Target, a SnoaL-like domain-containing protein from Bacteroidota: MKKLLTAYVILFLGFTGLSAQSKNGFEKEKTEISTMLDAFNVAAAKADYNTYFNYFADESTFIGTDATEIWDKKAFMIWAKPHFDKKKTWNFTALKRNVYFSKDGKLAWFDELLDTQMKICRGSGVVEKINGSWKIRQYVLSMTVPNEVVDKVVAEKTPLEEVLIRQLKTK

Starting nanobody: QVQLQESGGGLVQPGGSLRLSCAASGTSSGFYTAGWYRQAPGKERELVASIYSSGTTGYAESVEGRFTISRDNVKNTLYLQMNSLKPEDTAMYYCRDYLYNSWGQGTQVTVSS

Predicted starting complex, target first:
Amino acid sequence: MKKLLTAYVILFLGFTGLSAQSKNGFEKEKTEISTMLDAFNVAAAKADYNTYFNYFADESTFIGTDATEIWDKKAFMIWAKPHFDKKKTWNFTALKRNVYFSKDGKLAWFDELLDTQMKICRGSGVVEKINGSWKIRQYVLSMTVPNEVVDKVVAEKTPLEEVLIRQLKTK
Amino acid sequence: QVQLQESGGGLVQPGGSLRLSCAASGTSSGFYTAGWYRQAPGKERELVASIYSSGTTGYAESVEGRFTISRDNVKNTLYLQMNSLKPEDTAMYYCRDYLYNSWGQGTQVTVSS
């Protein structure tokens, strides 16, 4: 009993020291970004169009799971509007997130695993602090493929992606 | 890598119609996601119409119901049908291929009495 109390006090003091040291690693900013990205997913789930798109910087890019889906903010807004109006949007939940910072802490990049209707997707991208708020500069959404089924996925997508591959190789 | 060339602009009276074309060269697969933008003097370039890989289309509120985007991927051409034109539609119009991030050089549309 006394040894456990001493261990808890030591751990608390050690944790307090680690918390102070973590300020040099942008821990506040990491929490702000994670909170913003969670709220971004909630805004989609609630079909809250204006809140969702306010998380994007004015000059930003959304890159979808299809290789041909590379959209600026306005193109994404136009595509999304009918889905939000009908309340037929998506409900993504972050399972794991990593956030990394530039030296001055004003630019960050992240990766996350998402629980989605497509099962695990990877979200990744760049966020920037603009006028005191974190905004998405780029969001890339990708489906993940377990190694055990890669050959099946390759077989299914080959006829479609061979066309695109040839087009992209043309000079 | 993809070269885009707009045509079909010109001078038209209010209420008139124009059809813009955007010819793509350097590829035979046509357009996936593409858009028409416009820029009036002293204003920022704005997206007015988009077409997506699925064939779904979308429009800015200022042109909805008057403009129609379409594509013919046999001809590798993107179109903008502009009806009921207003003086506010006066701008340089640009097509964009999103996959290549390629822009055309623009075609002038002038709507005046």
């Amino acid at each position: 009993m006394k040894k456990l109390l001493t261990a808890y006090v030591i751990l608390f003091l050690g944790f307090t020291g680690l918390s102070a040291q973590s300020k040099n690693g942008f821990e506040k900013e990491k929490t702000e970004i994670s909170t913003m990205l969670d709220a971004f997913n909630v805004a989609a789930a609630k079909a809250d169009y204006n809140t969702y798109f306010n998380y994007f910087a004015d000059e930003s890019t959304f890159i979808g799971t299809d290789a041909t889906e590379i959209w600026d903010k306005k193109a994404f807004m136009i595509w999304a509007k009918p889905h939000f109006d009908k309340k037929k949007t998506w409900n993504f939940t972050a399972l794991k997130r990593n956030v990394y910072f530039s030296k001055d802490g004003k630019l960050a990049w992240f990766d996350e695993l998402l629980d989605t209707q497509m099962k695990i997707c990877r979200g990744s991208g760049v966020v920037e602090k603009i006028n005191g708020s974190w905004k998405i500069r780029q969001y890339v959404l990708s489906m993940t493929v377990p190694n055990e089924v890669v050959d099946k996925v390759v077989a299914e997508k080959t006829p479609l992606e061979e066309v695109l591959i040839r087009q992209l190789k043309t000079k | 890598q993809v070269q885009l060339q707009e045509s079909g602009g010109g001078l038209v009276q209010p209420g008139g119609s124009l059809r813009l074309s955007c010819a793509a060269s350097g590829t035979s697969s046509g357009f996936y996601t593409a858009g028409w933008y416009r820029q009036a003097p002293g204003k920022e370039r704005e997206l007015v119409a988009s077409i997506y890989s699925s064939g779904t289309t979308g429009y800015a509120e200022s042109v909805e119901g008057r403009f129609t985007i379409s594509r013919d991927n046999v001809k590798n051409t993107l179109y903008l049908q502009m009806n009921s034109l207003k003086p506010e539609d006066t701008a340089m119009y640009y097509c964009r291929d999103y996959l290549y991030n390629s822009w055309g050089q623009g075609t002038q549309v002038t709507v005046s009495s």

The target site comprises a loop and strand carrying Thr68, Trp71 and Asp72, helical residues from Lys74 to His83 and from Val163 to Leu168, and a tail containing Thr170. Numbering is sequential along each chain, not by an antibody scheme.

The binder's CDR1 initially meets target Thr68, Trp71, Leu164 and Gln167. CDR2 reaches from target Thr68 to Trp79, and CDR3 spans the strand and both helical stretches. Framework Tyr37 hydrogen-bonds to target Asp72, while framework Leu47 rests against target Lys74, Ala75 and Ile78. Every binding outcome here, like every structure, comes from prediction rather than measurement.

Substitutions are always in the binder, and each mutant is compared with its parent, the best design so far.

## Mutant 1

What do Thr33 to Asn in CDR1 and Ser53 to Thr in CDR2 do?

Result: They are predicted to boost binding, and this mutant becomes the parent. Asn33 still lies against target Trp71 but trades threonine's hydrogen bond there for bonds to Thr68's backbone and side chain. Thr53 keeps serine's bond to target Thr68. The longer amide may suit this loop, though neither substitution is tested alone.

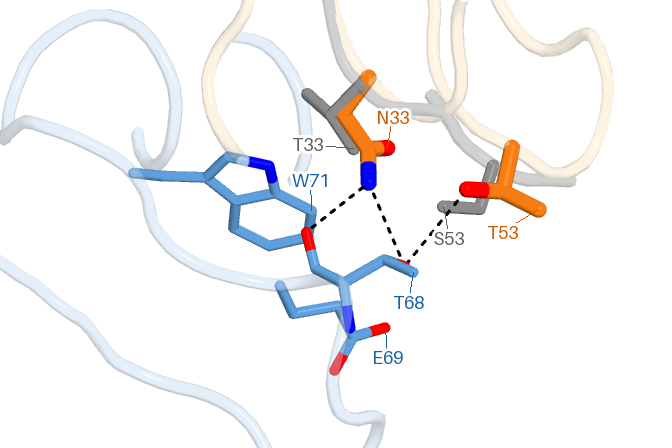
Thr33 to Asn and Ser53 to Thr, with old side chains gray, new ones orange, and target Thr68, Glu69 and Trp71 blue. Here and below, any dashes link polar atoms that lie close in one sampled model; the text counts only contacts that most of the models share.

## Mutant 2

How does Thr56 to Gln in CDR2 fare?

Result: Binding is predicted to improve, so Gln56 is kept. Threonine has no lasting contact, whereas glutamine hydrogen-bonds to the backbone of target Trp79, probably thanks to its longer reach.

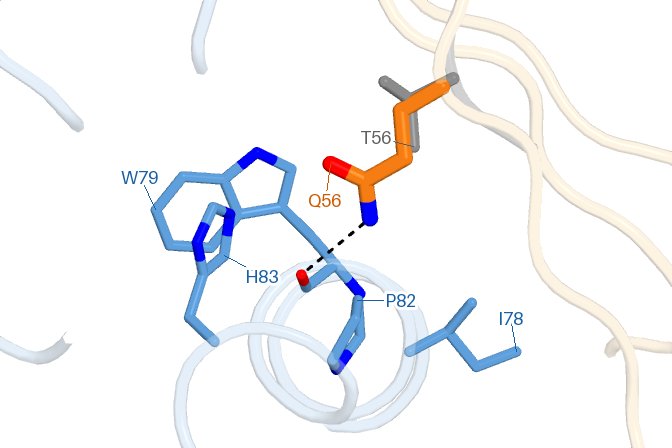
Thr56 to Gln beside target Trp79, Pro82 and His83.

## Mutant 3

What follows from Tyr98 to Lys in CDR3?

Result: It is predicted to diminish binding greatly, and the parent stays. Tyrosine lies against target Trp71 and Ala75, while the mutant cannot be placed reliably. A flexible, charged chain probably suits this nonpolar patch poorly.

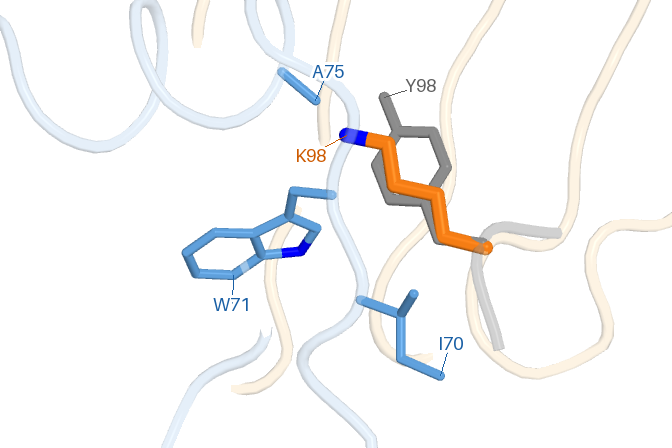
Tyr98 to Lys, overlaid on the parent's pose, with target Trp71 and Ala75.

## Mutant 4

What if Asn33 to Thr accompanies Tyr52 to Gly in CDR2?

Result: Predicted binding falls sharply, and both are dropped. In the parent, Asn33 bonds to target Thr68, and Tyr52 contacts target Trp71, Ile78 and Trp79 while hydrogen-bonding to the Ala75 and Trp79 backbone. Glycine has no side chain for that role, but the mutant's placement is uncertain and the effects cannot be separated.

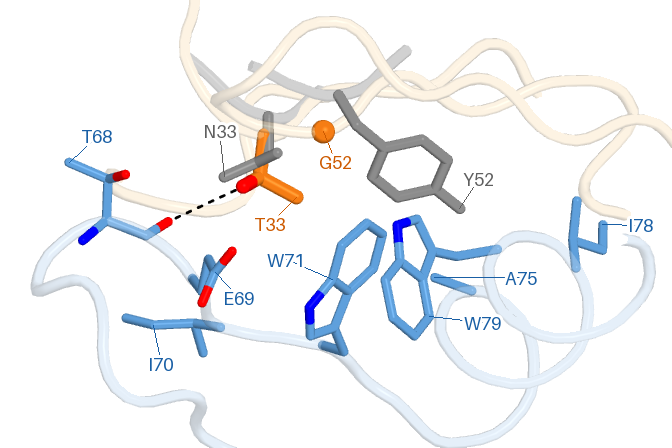
Asn33 to Thr and Tyr52 to Gly, with target Thr68, Trp71 and Trp79.

## Mutant 5

How do Ser29 to Gln in CDR1, Tyr52 to Asn, and Leu99 to Asp in CDR3 combine?

Result: They are predicted to diminish binding greatly and are discarded. The binder sits differently: position 29 loses its bond to target Gln167, and Asn52 meets Gln167 instead of the tryptophans. Asp99 replaces leucine's packing against target Thr68 and Leu168 with a bond from its backbone to Trp71. Losing nonpolar surface may drive the rearrangement.

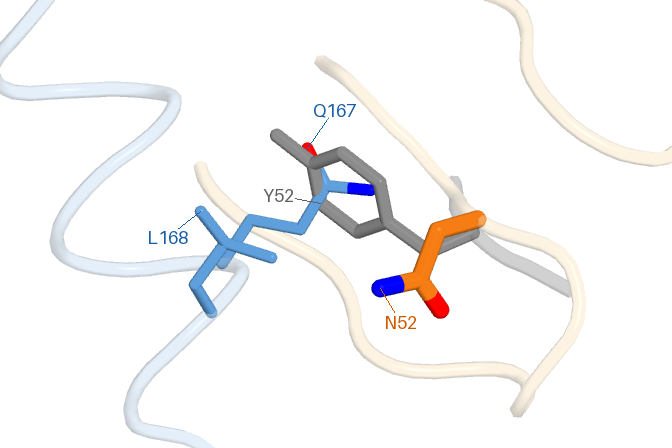
Tyr52 to Asn, with the parent overlaid on the new pose, near target Gln167 and Leu168.

## Mutant 6

What does Gly30 to Leu in CDR1 do?

Result: It is predicted to leave binding about unchanged, so glycine stays. Leucine turns a glancing contact with target Gln167 into packing, but a hydrocarbon may gain little against this polar residue.

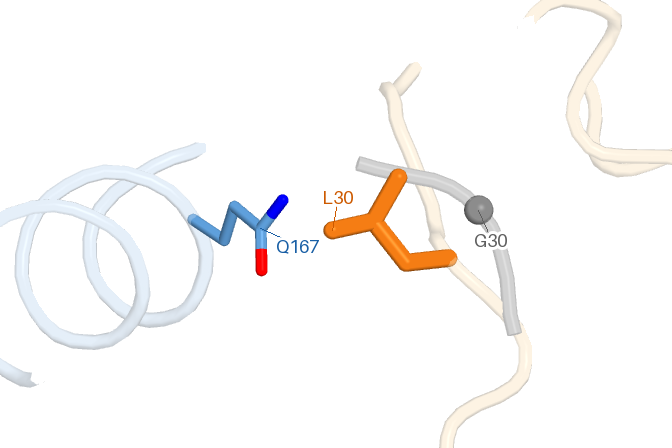
Gly30 to Leu beside target Gln167.

## Mutant 7

What about Gly26 to Pro in CDR1 with Tyr59 to Met in CDR2?

Result: The pair is predicted to boost binding and is carried forward. Pro26 settles against target Thr170, which glycine only grazes, and may stiffen the loop. Position 59 still just brushes target Ile78, and binder Leu99 loses its packing with target Thr68. Either substitution could be responsible.

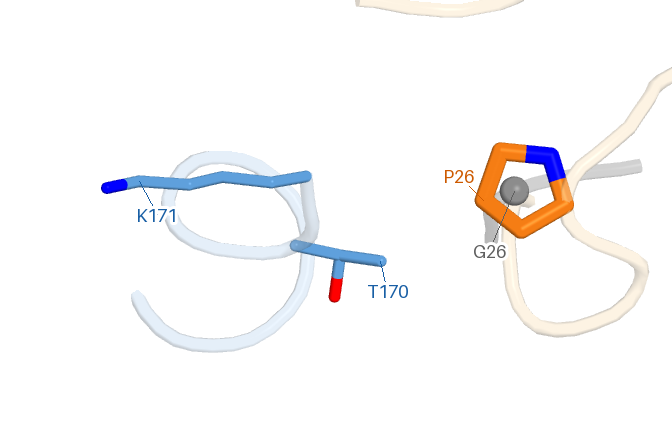
Gly26 to Pro beside target Thr170 and Lys171.

## Mutant 8

How does Tyr52 to Phe fare alongside Arg96 to Tyr and Leu99 to Thr in CDR3?

Result: A large loss of binding is predicted, so the parent stands. No dependable arrangement emerges. Plausible costs include Tyr52's hydrogen bonds, Arg96's salt bridge to target Asp72, and Leu99's packing against target Leu168.

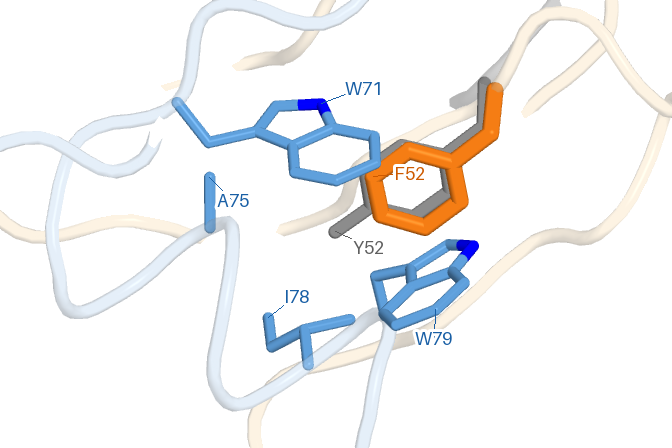
Tyr52 to Phe among target Trp71, Ala75, Ile78 and Trp79.

## Mutant 9

What comes of Ser28 to Thr in CDR1, Asn33 to Gly and Tyr52 to Arg?

Result: Together they are predicted to diminish binding severely, and none is kept. Ser28 only skims target Thr170, whereas Asn33 and Tyr52 both pack and hydrogen-bond. Losing the amide and ring may matter, but the model is too uncertain to show new contacts.

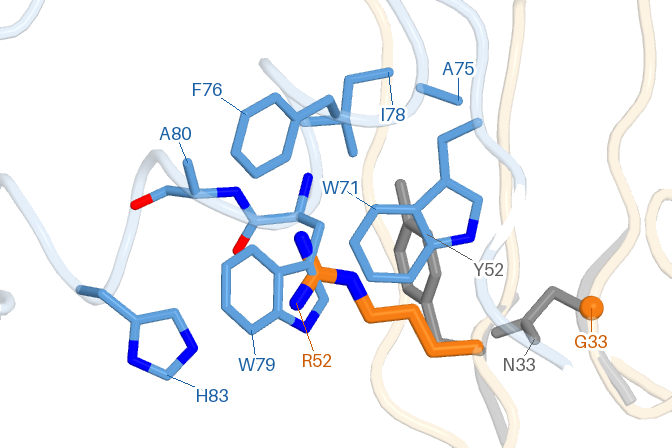
Tyr52 to Arg and Asn33 to Gly, overlaid on the parent's pose, with target Trp71, Ala75 and Trp79.

## Mutant 10

What is the effect of Tyr32 to His in CDR1?

Result: Predicted binding diminishes greatly, and tyrosine stays. Tyr32 nestles among target Thr68, Leu164 and Gln167. Histidine keeps Leu164 and hydrogen-bonds to Gln167 but leaves Thr68. Binder Leu99 regains target Thr68, yet Thr53 loses its bond there and Tyr52 loses target Ile78. The larger ring seems to support neighbouring contacts.

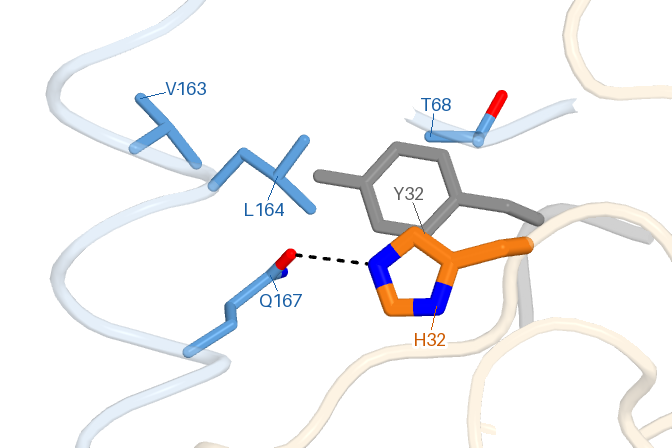
Tyr32 to His with target Thr68, Leu164 and Gln167.

## Mutant 11

What does Tyr52 to Phe do alone?

Result: It is predicted to diminish binding and is not kept. Phenylalanine preserves the packing against target Trp71, Ile78 and Trp79 but cannot hydrogen-bond to the Ala75 and Trp79 backbone. Only the hydroxyl differs, which suggests that those bonds contribute.

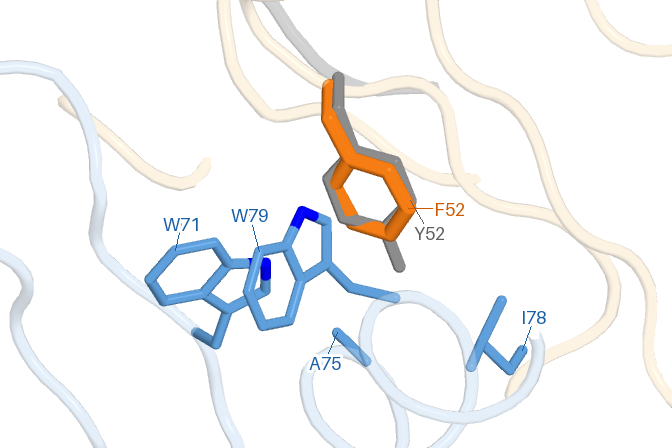
Tyr52 to Phe beside target Trp71, Ala75, Ile78 and Trp79.

## Mutant 12

How do Met59 to Asn, Arg96 to Met and Tyr98 to His fare?

Result: They are predicted to diminish binding sharply, leaving the parent in place. Neutral Met96 forfeits the salt bridge to target Asp72, and Asn59 has no stable partner. His98 keeps target Trp71, loses Ala75 and bonds to Ile70's backbone. The binder shifts, taking Tyr32 off target Thr68 and Asn33 off target Trp71, and its new contacts apparently do not compensate.

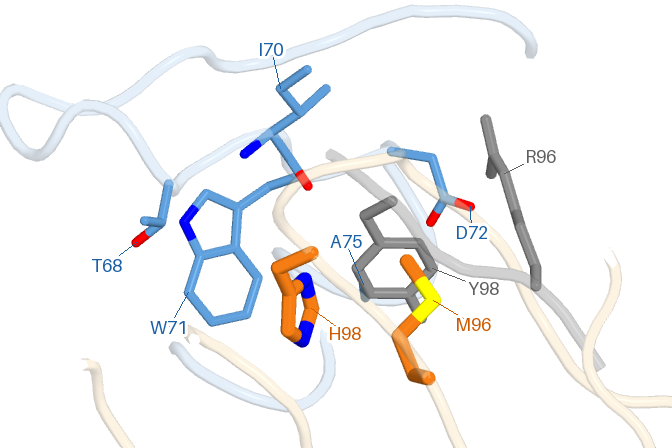
Tyr98 to His and Arg96 to Met, with target Ile70, Trp71 and Asp72.

## Mutant 13

What happens with Tyr32 to Ile, Gln56 to Tyr and Tyr98 to Ile?

Result: Binding is predicted to drop steeply, and all are discarded. The mutant has no trustworthy placement. Branched isoleucines may replace flat rings poorly, and Tyr56 may not reproduce glutamine's bond to target Trp79.

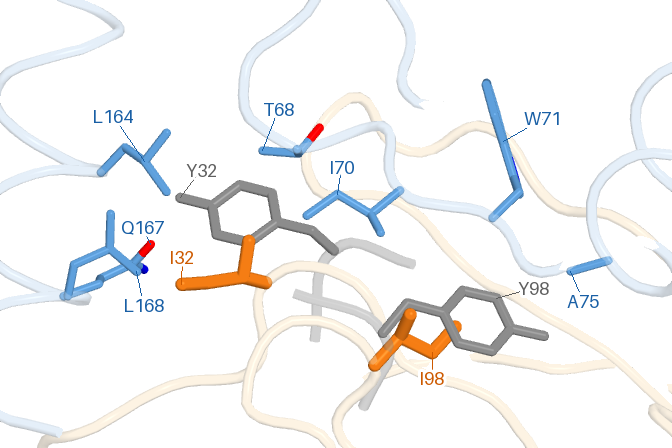
Tyr32 to Ile and Tyr98 to Ile, with target Thr68, Trp71 and Leu164.

## Mutant 14

What if Pro26 to Gly, Tyr52 to Phe and Gln56 to Ser come together?

Result: The set is predicted to diminish binding greatly, so the parent remains. Packing against target Thr170 fades, the bonds to the Ala75 and Trp79 backbone vanish, and binder Asn33 switches its bonding from target Thr68 to Ile70. The loss exceeds that of Phe52 alone, suggesting an added cost from the other substitutions.

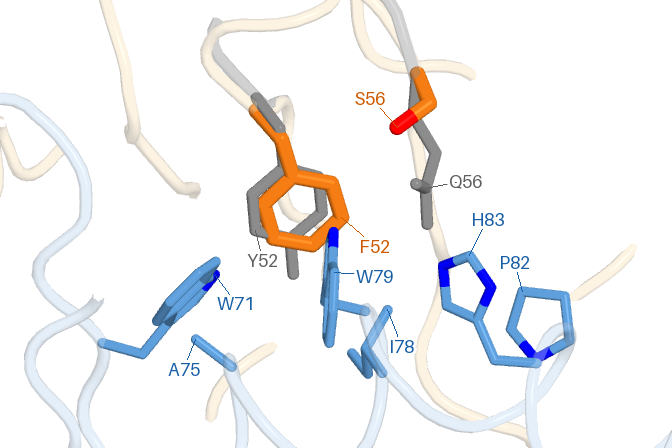
Tyr52 to Phe and Gln56 to Ser, with target Ala75, Trp79 and His83.

## Mutant 15

How does Gln56 to Glu fare with Tyr100 to His in CDR3?

Result: Much weaker binding is predicted, and neither is kept. Glu56 bonds to the target Trp79 and His83 side chains but loses the Trp79 backbone, perhaps because a carboxylate cannot donate a hydrogen bond. His100 retains target Leu168 but loses the Gln167 backbone bond. Binder Asn33 also releases target Thr68.

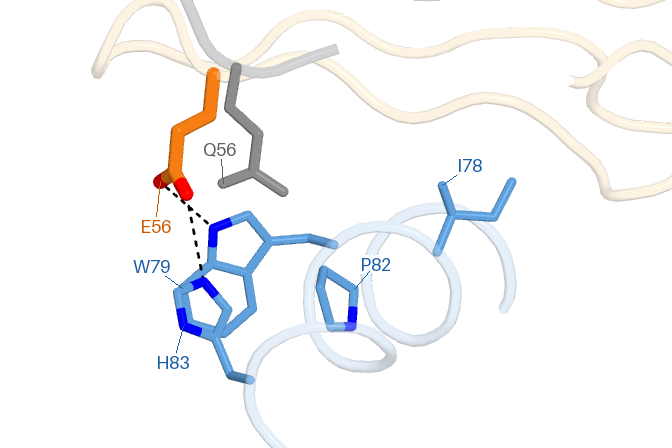
Gln56 to Glu beside target Trp79 and His83.

## Mutant 16

What do Tyr52 to Trp and Leu99 to Ile do?

Result: They are predicted to diminish binding greatly and are dropped. Trp52 meets both target tryptophans but loses Ile78 and tyrosine's backbone bonds, while position 99 moves from target Leu168 to Thr68. Binder Gln56 also loses its Trp79 backbone bond, possibly displaced by the bulkier ring.

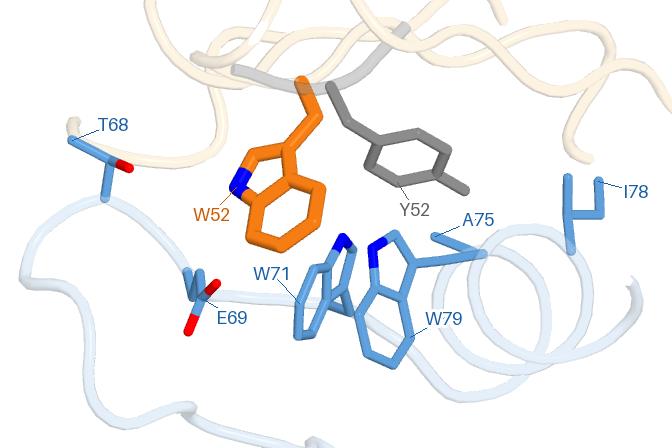
Tyr52 to Trp among target Trp71, Ile78 and Trp79.

## Mutant 17

What comes of Ser29 to Asn, Gly30 to Asn and Tyr98 to Phe?

Result: The combination is predicted to boost binding and becomes the parent. Position 29 still only grazes target Gln167, but Asn30's backbone now hydrogen-bonds to it. Phe98 keeps target Trp71 and Ala75, so this hydroxyl appears dispensable. Binder Asn33, Tyr52 and Gln56 gain contacts, while Tyr32 loses target Gln167. No single substitution can be credited.

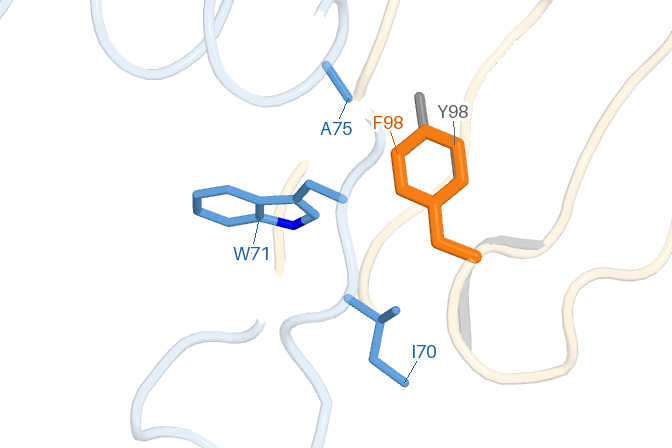
Tyr98 to Phe beside target Ile70, Trp71 and Ala75.

## Mutant 18

How do Ser28 to Leu and Asn33 to Leu fare?

Result: Predicted binding diminishes greatly, and the parent stays. Ser28 is peripheral, whereas Asn33 hydrogen-bonds to target Thr68 and Trp71, which leucine's side chain cannot do. That explanation is tentative, since the mutant's position is unresolved.

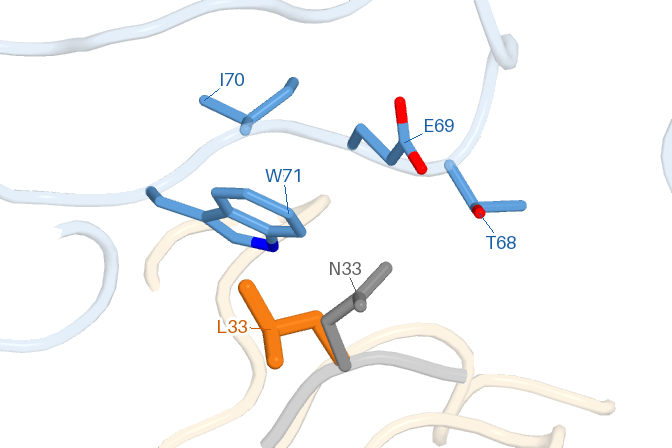
Asn33 to Leu, overlaid on the parent's pose, with target Thr68 and Trp71.

## What the target favors

Mutant 17 is the best design, with a confidently modelled interface and far better predicted binding than the start: QVQLQESGGGLVQPGGSLRLSCAASPTSNNFYNAGWYRQAPGKERELVASIYTSGQTGMAESVEGRFTISRDNVKNTLYLQMNSLKPEDTAMYYCRDFLYNSWGQGTQVTVSS

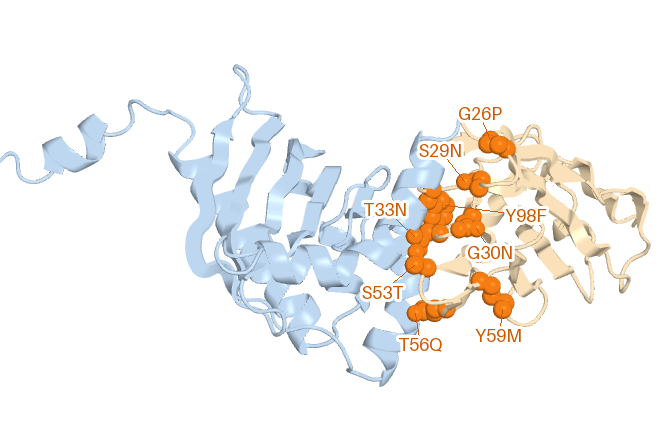
The final complex, with the target pale blue, the binder pale orange, and side chains that differ from the start as orange spheres.

The predictions favor aromatic packing surrounded by well-placed hydrogen bonds. Binder position 52 prefers tyrosine, with its ring against target Trp71 and Trp79 and its hydroxyl available to the backbone. Position 32 also prefers tyrosine, while 98 accepts tyrosine or phenylalanine. Neutral amides suit position 33, facing target Thr68, and position 56, facing target Trp79.

On evidence from combined substitutions only, the predictions also favor Arg96 opposite target Asp72, Leu99 and Tyr100 against target Leu168, and Pro26 by target Thr170. They disfavor lysine at 98, histidine at 32 and every tested replacement of Tyr52, as well as combinations that remove the salt bridge or the amides at 33 and 56.